# Designing a minibinder for a Neisseria heme-binding protein

The target is a GlcG/HbpS family heme-binding protein from Neisseria.

Target sequence: MEKIKHSAHINLTTAHKLIQFGMEYAGHKHLHLAIAIVDAGGHLLAFARMDEAALIAIDTAINKAKTAVYLKAPSAQLANFSSQTALSVSATNKFTALQGGVPLLHQGRMVGAVGVSGADGESDNRTAEMIAAAFAG

Starting binder: SDEELLEELLKNLKDPKKFVKILRRARKMGGISRKAVEKVKKKNKKDYDDETVDMVLSLTKEMEEI

Co-folded model of the target and the binder:
Amino acid sequence: MEKIKHSAHINLTTAHKLIQFGMEYAGHKHLHLAIAIVDAGGHLLAFARMDEAALIAIDTAINKAKTAVYLKAPSAQLANFSSQTALSVSATNKFTALQGGVPLLHQGRMVGAVGVSGADGESDNRTAEMIAAAFAG
Amino acid sequence: SDEELLEELLKNLKDPKKFVKILRRARKMGGISRKAVEKVKKKNKKDYDDETVDMVLSLTKEMEEI
């Protein structure tokens, strides 16, 4: 009986290409975004912030990506917990119920997540979904 | 045709799953020609500016590397 669990993680080269893809997509609307990619453990792997993105977008993008890994679901789904549970988790662990965090799936398996912040919630989330769709193949 | 694929991409900019599906079809066809880009820019000036069309073309090229 095997005593260990195997896991797969998105690699850095692909994470950089996804960030470039997302920034190019967002640029057609003159959006000023931060884009974070975390591995399957929720640890930051790659990050870019467009020159005019607000500084608050930095931690917010990272937290959206981490939340998506921890939930194995979009970050917006954190709101589906009871309000007391969601508030407690958000206050102590830097998670967020804001939309814009999306798992990165390879052949149905989560190998990381992307988080996008800096514009309105729908634009952030659409950009994150575009990146995740490009990755999933 | 690659002109039709580019127009389809423009129509689906806000639908990530459809958009990426069309990007993959364009990649399988060997990309979108400069001739098709110029025709789409002229035909669709009312609805999409040249910057948007150029962005979509750039995404088809970036998709090849993902």

Every structure and effect on binding described here comes from computation, not experiment.

## Variant 1

Q: In the binder, Leu23 rests on the target's Phe21, Arg24 hydrogen-bonds to its Ala133 and Ala134 backbone, Met55 meets its Glu24 and His28, and Met63 its Ala134. True or false: Leu23 to Pro, Arg24 to Leu, Met55 to Val and Met63 to Ile would together boost affinity.

A: False; predicted affinity falls sharply, and the starting design remains the running best. No reliable pose emerges. Proline may disrupt the helix, and leucine cannot replace arginine's hydrogen bonds.

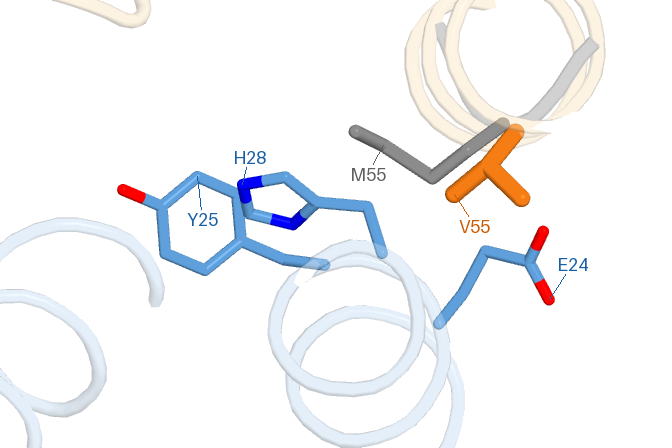
Met55 to Val, overlaid on the earlier pose, with the old side chain gray, the new one orange and target Glu24, Tyr25 and His28 blue. Dashes in these pictures mark polar contacts in a single prediction; only those that persist from model to model count as bonds in the text.

## Variant 2

Q: The binder's Phe19 touches target Met130, Ser58 hydrogen-bonds to target Glu24, Leu59 covers target Phe21, Glu24 and Tyr25, and Glu62 lies against Phe21 and Glu24. Is combining Phe19 to Lys, Ser58 to Lys, Leu59 to Tyr and Glu62 to Pro affinity-enhancing, affinity-reducing or neutral?

A: Strongly affinity-reducing, by prediction. The model cannot place the binder with confidence. Charge at a nonpolar contact and proline within a helix are both plausible causes.

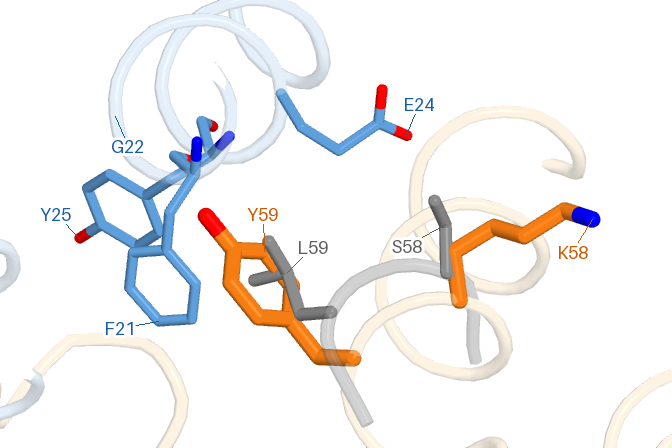
Leu59 to Tyr and Ser58 to Lys, overlaid near target Phe21, Glu24 and Tyr25.

## Variant 3

Q: Besides its backbone hydrogen bonds, the binder's Arg24 touches the target's last residue, Gly137. Does Arg24 to Ser alone favour binding or disfavour it?

A: It heavily disfavours predicted binding, leaving no dependable pose. Serine is probably too short to reach the carbonyls ending the target's helix, an attachment this particular design seems to need.

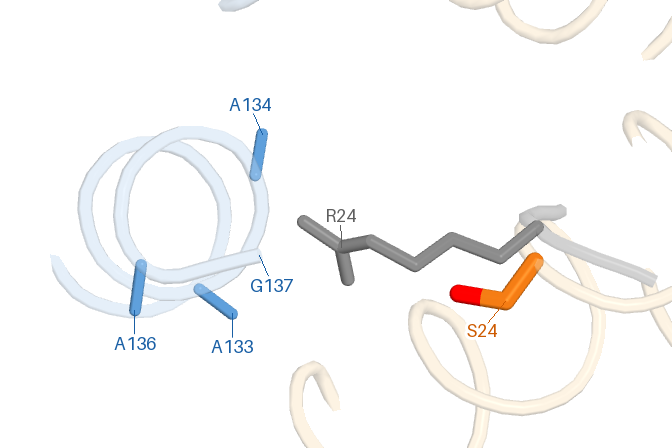
Arg24 to Ser, overlaid near target Ala133, Ala134 and Gly137.

## Variant 4

Q: The binder's Leu13 backbone hydrogen-bonds to target Tyr25, and Ile66 nestles against target Leu18, Phe21 and Ala134. In what direction, if any, would Leu13 to Ile, Arg24 to Leu, Ser58 to Leu and Ile66 to Lys move binding?

A: Far downward, the model predicts, with no settled placement. The leucines cannot make the side-chain hydrogen bonds of Arg24 and Ser58, and lysine likely suits the greasy patch poorly.

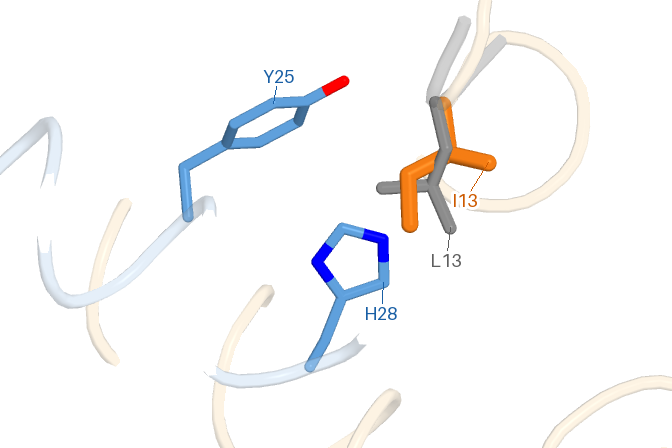
Leu13 to Ile, overlaid near target Tyr25 and His28.

## Variant 5

Q: The binder's Val20 sits on target Ala133 and Ala134, while Glu51 grazes target His30. Tell me plainly whether Val20 to Ala, Arg24 to Asn, Glu51 to Arg and Leu59 to Arg together help or harm binding.

A: They harm predicted binding greatly, and the pose becomes uncertain. Arginine at 59 would bring charge against the target's aromatic rings, though the other substitutions may share the blame.

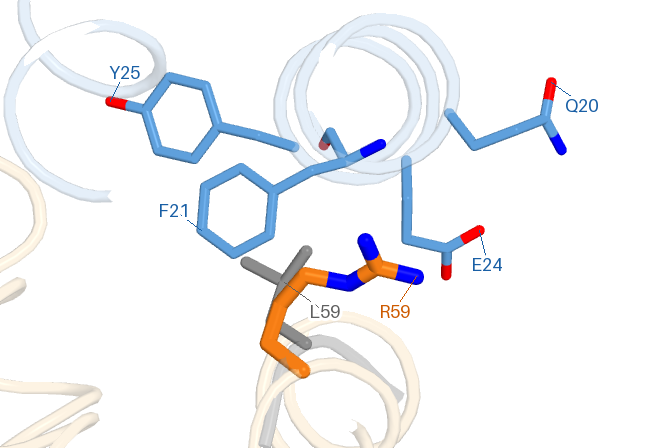
Leu59 to Arg, overlaid near target Phe21, Glu24 and Tyr25.

## Variant 6

Q: The binder's Glu65 leans on target Lys17 and makes a backbone hydrogen bond to it. Is Glu65 to Asp, with Leu13 to Phe, Val20 to Phe and Ser58 to Thr, likely to be harmful?

A: Yes, it is predicted to be very harmful. No trustworthy complex forms. Phenylalanine may be too bulky where valine lay close against the target's alanines.

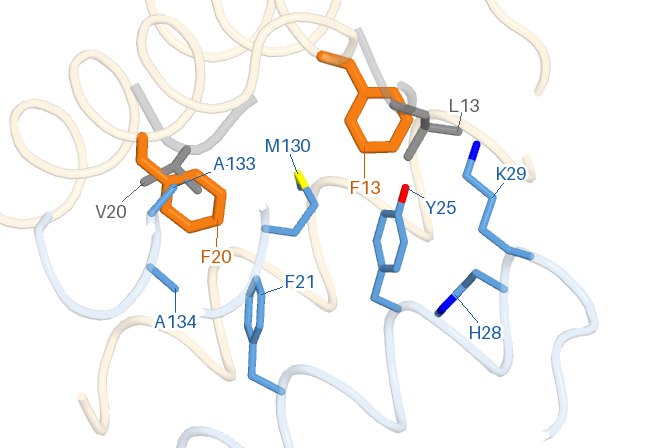
Val20 to Phe and Leu13 to Phe, with target Tyr25, Met130, Ala133 and Ala134.

## Variant 7

Q: The binder's Arg24, Met63 and Ile66 all contact target Ala134, and Leu59 contacts target Phe21. True or false: Arg24 to Lys, Leu59 to Phe, Met63 to Gln and Ile66 to Tyr would boost affinity.

A: False; computed affinity drops steeply, without a convincing pose. Lysine keeps arginine's charge but not its hydrogen-bonding geometry, and the new rings may crowd the interface.

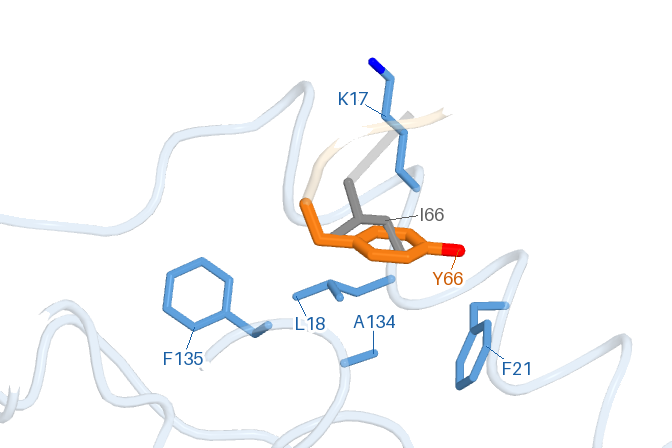
Ile66 to Tyr, with target Leu18, Phe21 and Ala134.

## Variant 8

Q: The binder's Glu51, Leu59, Glu62 and Glu65 line one helix, facing the target from His30 back to Lys17. How would you classify Glu51 to Leu, Leu59 to Lys, Glu62 to Asp and Glu65 to Met together: enhancing, reducing or neutral?

A: Greatly affinity-reducing in the model, which finds no firm placement. Trading leucine's nonpolar contact for a charged lysine is a likely contributor.

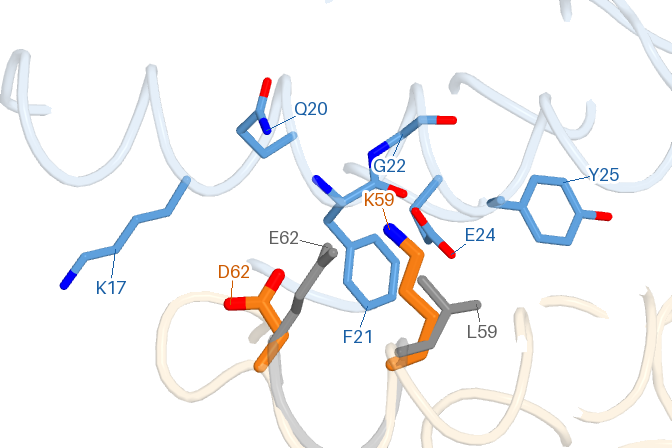
Leu59 to Lys and Glu62 to Asp, overlaid near target Phe21, Glu24 and Tyr25.

## Variant 9

Q: The binder's Val20 touches target Ala133 and Ala134, and Met55 target Glu24 and His28; Thr60 and Glu64 have no lasting contacts. Do Val20 to Ala, Met55 to Glu, Thr60 to Ile and Glu64 to Ile favour binding or disfavour it?

A: They disfavour predicted binding. The binder shifts, and Ala20 reaches only Ala133. Glu55 loses methionine's packing and sits near the target's Glu24, where repulsion is likely. New contacts from the binder's Phe19 to target Phe21 and Ala134 apparently do not compensate.

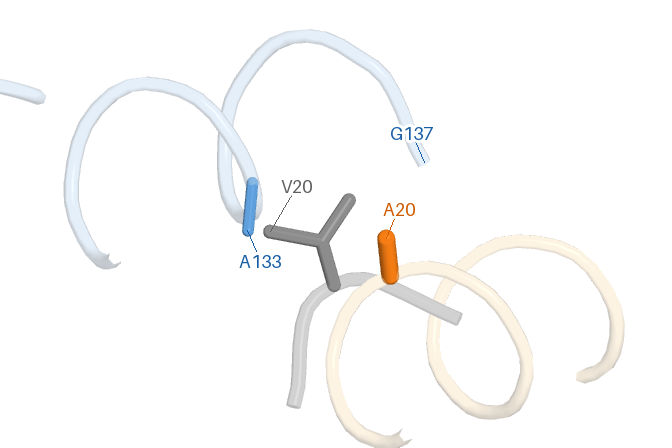
Val20 to Ala near target Ala133 and Gly137, with the old binder overlaid on the new pose.

## Variant 10

Q: The binder's Arg24 holds the target's backbone, Glu51 brushes its His30, Leu59 covers its Phe21 and Glu65 meets its Lys17. Which way, if any, would Arg24 to Glu, Glu51 to Ile, Leu59 to Glu and Glu65 to Gly move binding?

A: Steeply downward, by calculation, with the pose unresolved. Glutamate cannot donate arginine's hydrogen bonds, and at 59 it may repel the target's Glu24.

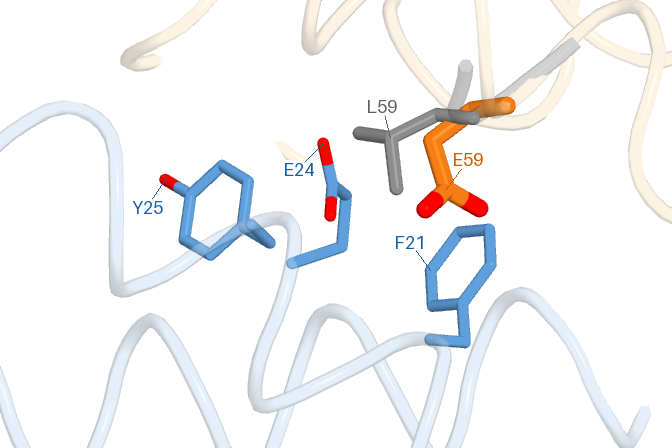
Leu59 to Glu, overlaid near target Phe21, Glu24 and Tyr25.

## Variant 11

Q: The binder's Glu65 hydrogen-bonds to target Lys17 through its backbone. Plainly, does Glu65 to Ser alone help or harm?

A: It helps predicted binding, and this variant becomes the running best. Ser65 keeps both the bond and the packing, so the acid appears dispensable. The binder's Met55 gains target Lys29, while its Leu13 loses the bond to Tyr25 and its Arg24 the bond to Ala133. These contacts do not readily explain the gain.

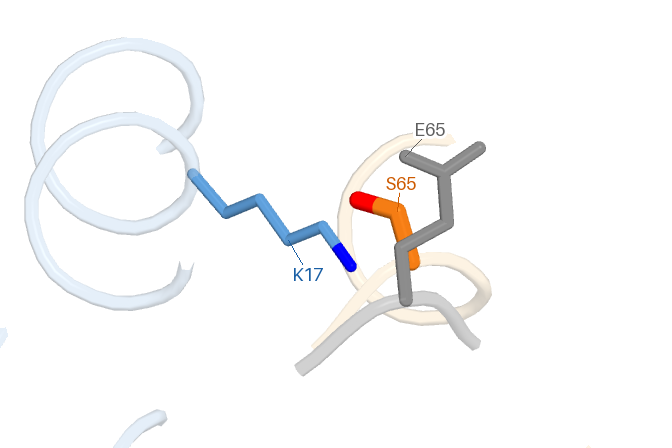
Glu65 to Ser beside target Lys17.

## Variant 12

Q: In the running best, Lys14 only skims the target's Arg126. Is Lys14 to Asp likely to be harmful?

A: Yes, the prediction worsens. Asp14 forms a salt bridge with target Lys29 and rests on Arg126, but the binder's Met55 loses target Tyr25 and Lys29. That lost packing may outweigh the bridge and the hydrogen bonds gained elsewhere.

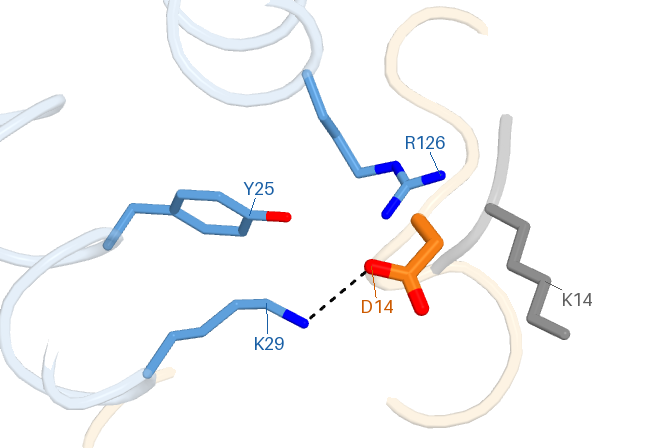
Lys14 to Asp, with target Tyr25, Lys29 and Arg126.

## Variant 13

Q: The binder's Leu59, Glu62 and Ile66 all press on target Phe21. True or false: Leu59 to Phe, Glu62 to Pro and Ile66 to Met would boost affinity.

A: False; expected affinity falls a long way, and no credible pose remains. Proline could distort the helix carrying these contacts, so phenylalanine and methionine cannot be judged separately.

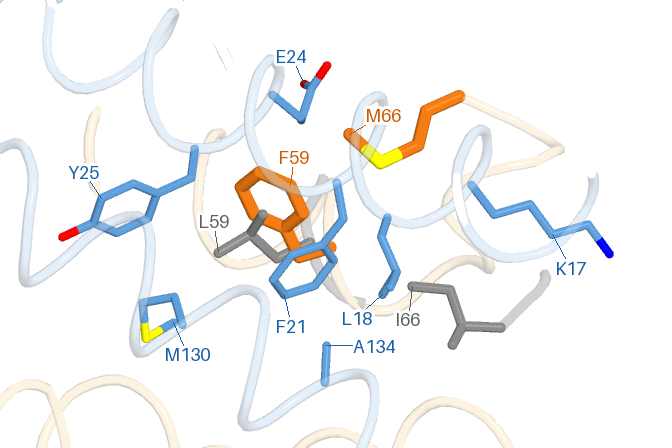
Leu59 to Phe and Ile66 to Met, overlaid near target Leu18, Phe21 and Tyr25.

## Variant 14

Q: The binder's Pro16 lies against target Arg126, Glu129 and Met130, Arg24 bonds to target Ala134, and Glu62 neighbours target Glu24. Is combining Pro16 to Asn, Arg24 to Leu and Glu62 to Arg enhancing, reducing or neutral?

A: Severely affinity-reducing, as modelled, with no clear docking position. Any benefit from reversing the charge at 62 may be swamped by losing proline's packing and Arg24's hydrogen bond.

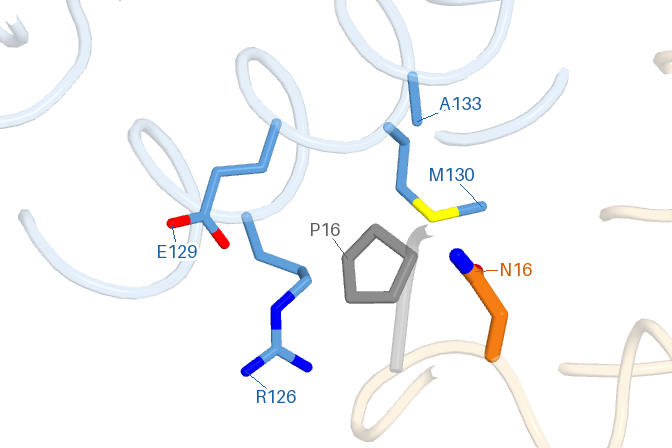
Pro16 to Asn, overlaid near target Arg126, Glu129 and Met130.

## Variant 15

Q: The binder's Lys14 grazes target Arg126, Arg24 bonds to target Ala134, and Glu51 now hydrogen-bonds to target His28. Do Lys14 to Gln, Arg24 to Ser and Glu51 to Asn favour binding or disfavour it?

A: Neither, the prediction suggests, so the running best stands. The binder adopts a different pose: Gln14 makes a backbone hydrogen bond with Arg126, Ser24 touches target Gly137, and Asn51 has no steady partner. The new placement may explain why serine is tolerated here, unlike in variant 3.

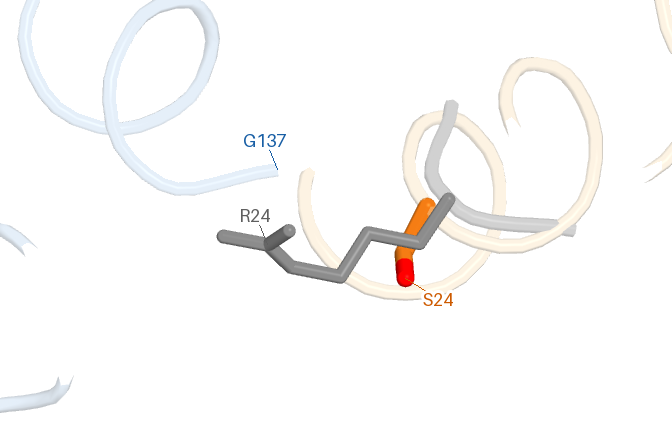
Arg24 to Ser near target Gly137, with the old binder overlaid on the new pose.

## Variant 16

Q: The binder's Glu62 touches target Phe21 and the like-charged Glu24; Ile22 and Thr60 have no regular target contacts. In what direction, if any, would Ile22 to Leu, Thr60 to Ile and Glu62 to Ala move binding?

A: Upward, by prediction, making this the running best. Ala62 keeps Phe21, while Leu22 and Ile60 stay off the target. Relief of charge repulsion is a plausible reason, although no substitution is tested alone.

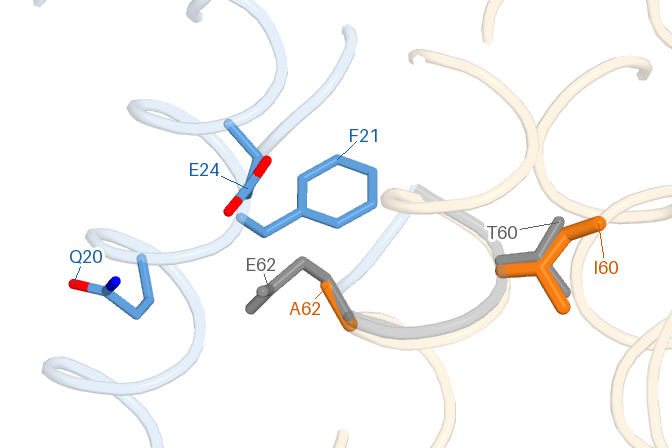
Glu62 to Ala and Thr60 to Ile, with target Gln20, Phe21 and Glu24.

## Variant 17

Q: The binder's Leu59 still covers target Phe21, Glu24 and Tyr25. Tell me plainly whether Leu59 to Glu alone helps or harms.

A: It harms predicted binding badly, and the model loses confidence in the pose. Burying an acid beside aromatic rings and another acid is probably costly.

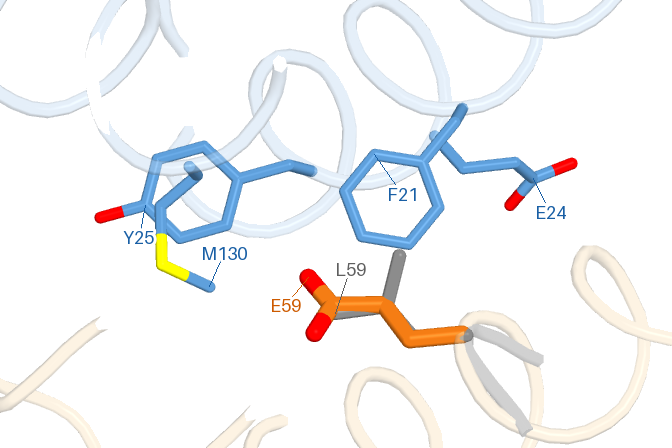
Leu59 to Glu, overlaid near target Phe21, Glu24, Tyr25 and Met130.

## Variant 18

Q: The binder's Lys14 lightly brushes target Arg126; Met29, Asn44 and Val53 make no persistent target contacts. Is combining Lys14 to Asp, Met29 to Ala, Asn44 to Tyr and Val53 to Ile likely to be harmful?

A: No, it is predicted to be beneficial and becomes the running best. Asp14 now forms a salt bridge with Arg126, the other new residues stay off the target, and the binder's Ala62 loses target Phe21. The bridge may help, but aspartate alone did harm in variant 12, so its value seems to depend on the surrounding sequence.

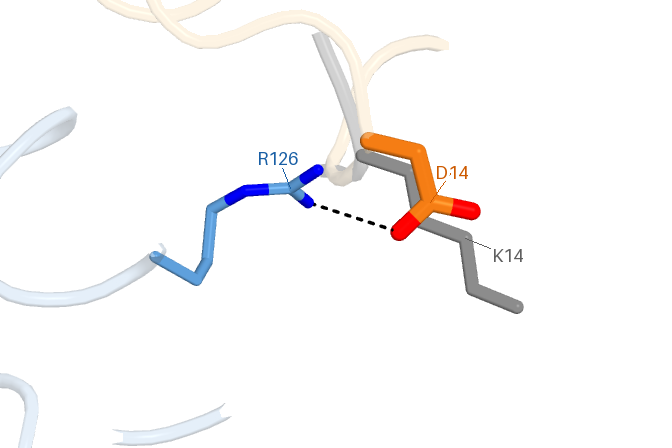
Lys14 to Asp beside target Arg126.

## What this target wants

Variant 18 is the best overall, carrying the substitutions of variants 11, 16 and 18. Its modelled interface is confident, and its predicted binding is far better than the starting design's.

Final binder: SDEELLEELLKNLDDPKKFVKLLRRARKAGGISRKAVEKVKKKYKKDYDDETIDMVLSLIKAMESI

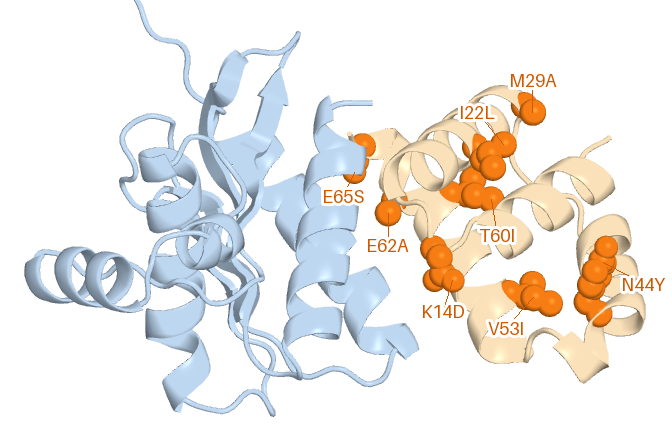
The final complex, with the target pale blue, the binder pale orange and side chains that differ from the start as orange spheres.

The predictions favour nonpolar cover for the target's Leu18, Phe21, Tyr25, Met130, Ala133 and Ala134. The binder supplies it through Pro16, Phe19, Val20 and Leu23 on one helix, and Met55, Leu59, Met63 and Ile66 in its final stretch. Leu59 has the most direct support, since most of the others are changed only in groups.

Around that core, the models favour binder Arg24 bonding to the target's terminal backbone, Ser58 bonding to target Glu24 and His28, and small, uncharged residues at 62 and 65. Asp14 fits the final design, where it pairs with target Arg126.

They argue against charge at binder position 59, acids facing the target's Glu24, and shortening Arg24 unless another pose is available. Prolines inside the contacting helices and larger rings in the core also look unfavourable, though that evidence comes only from combined substitutions.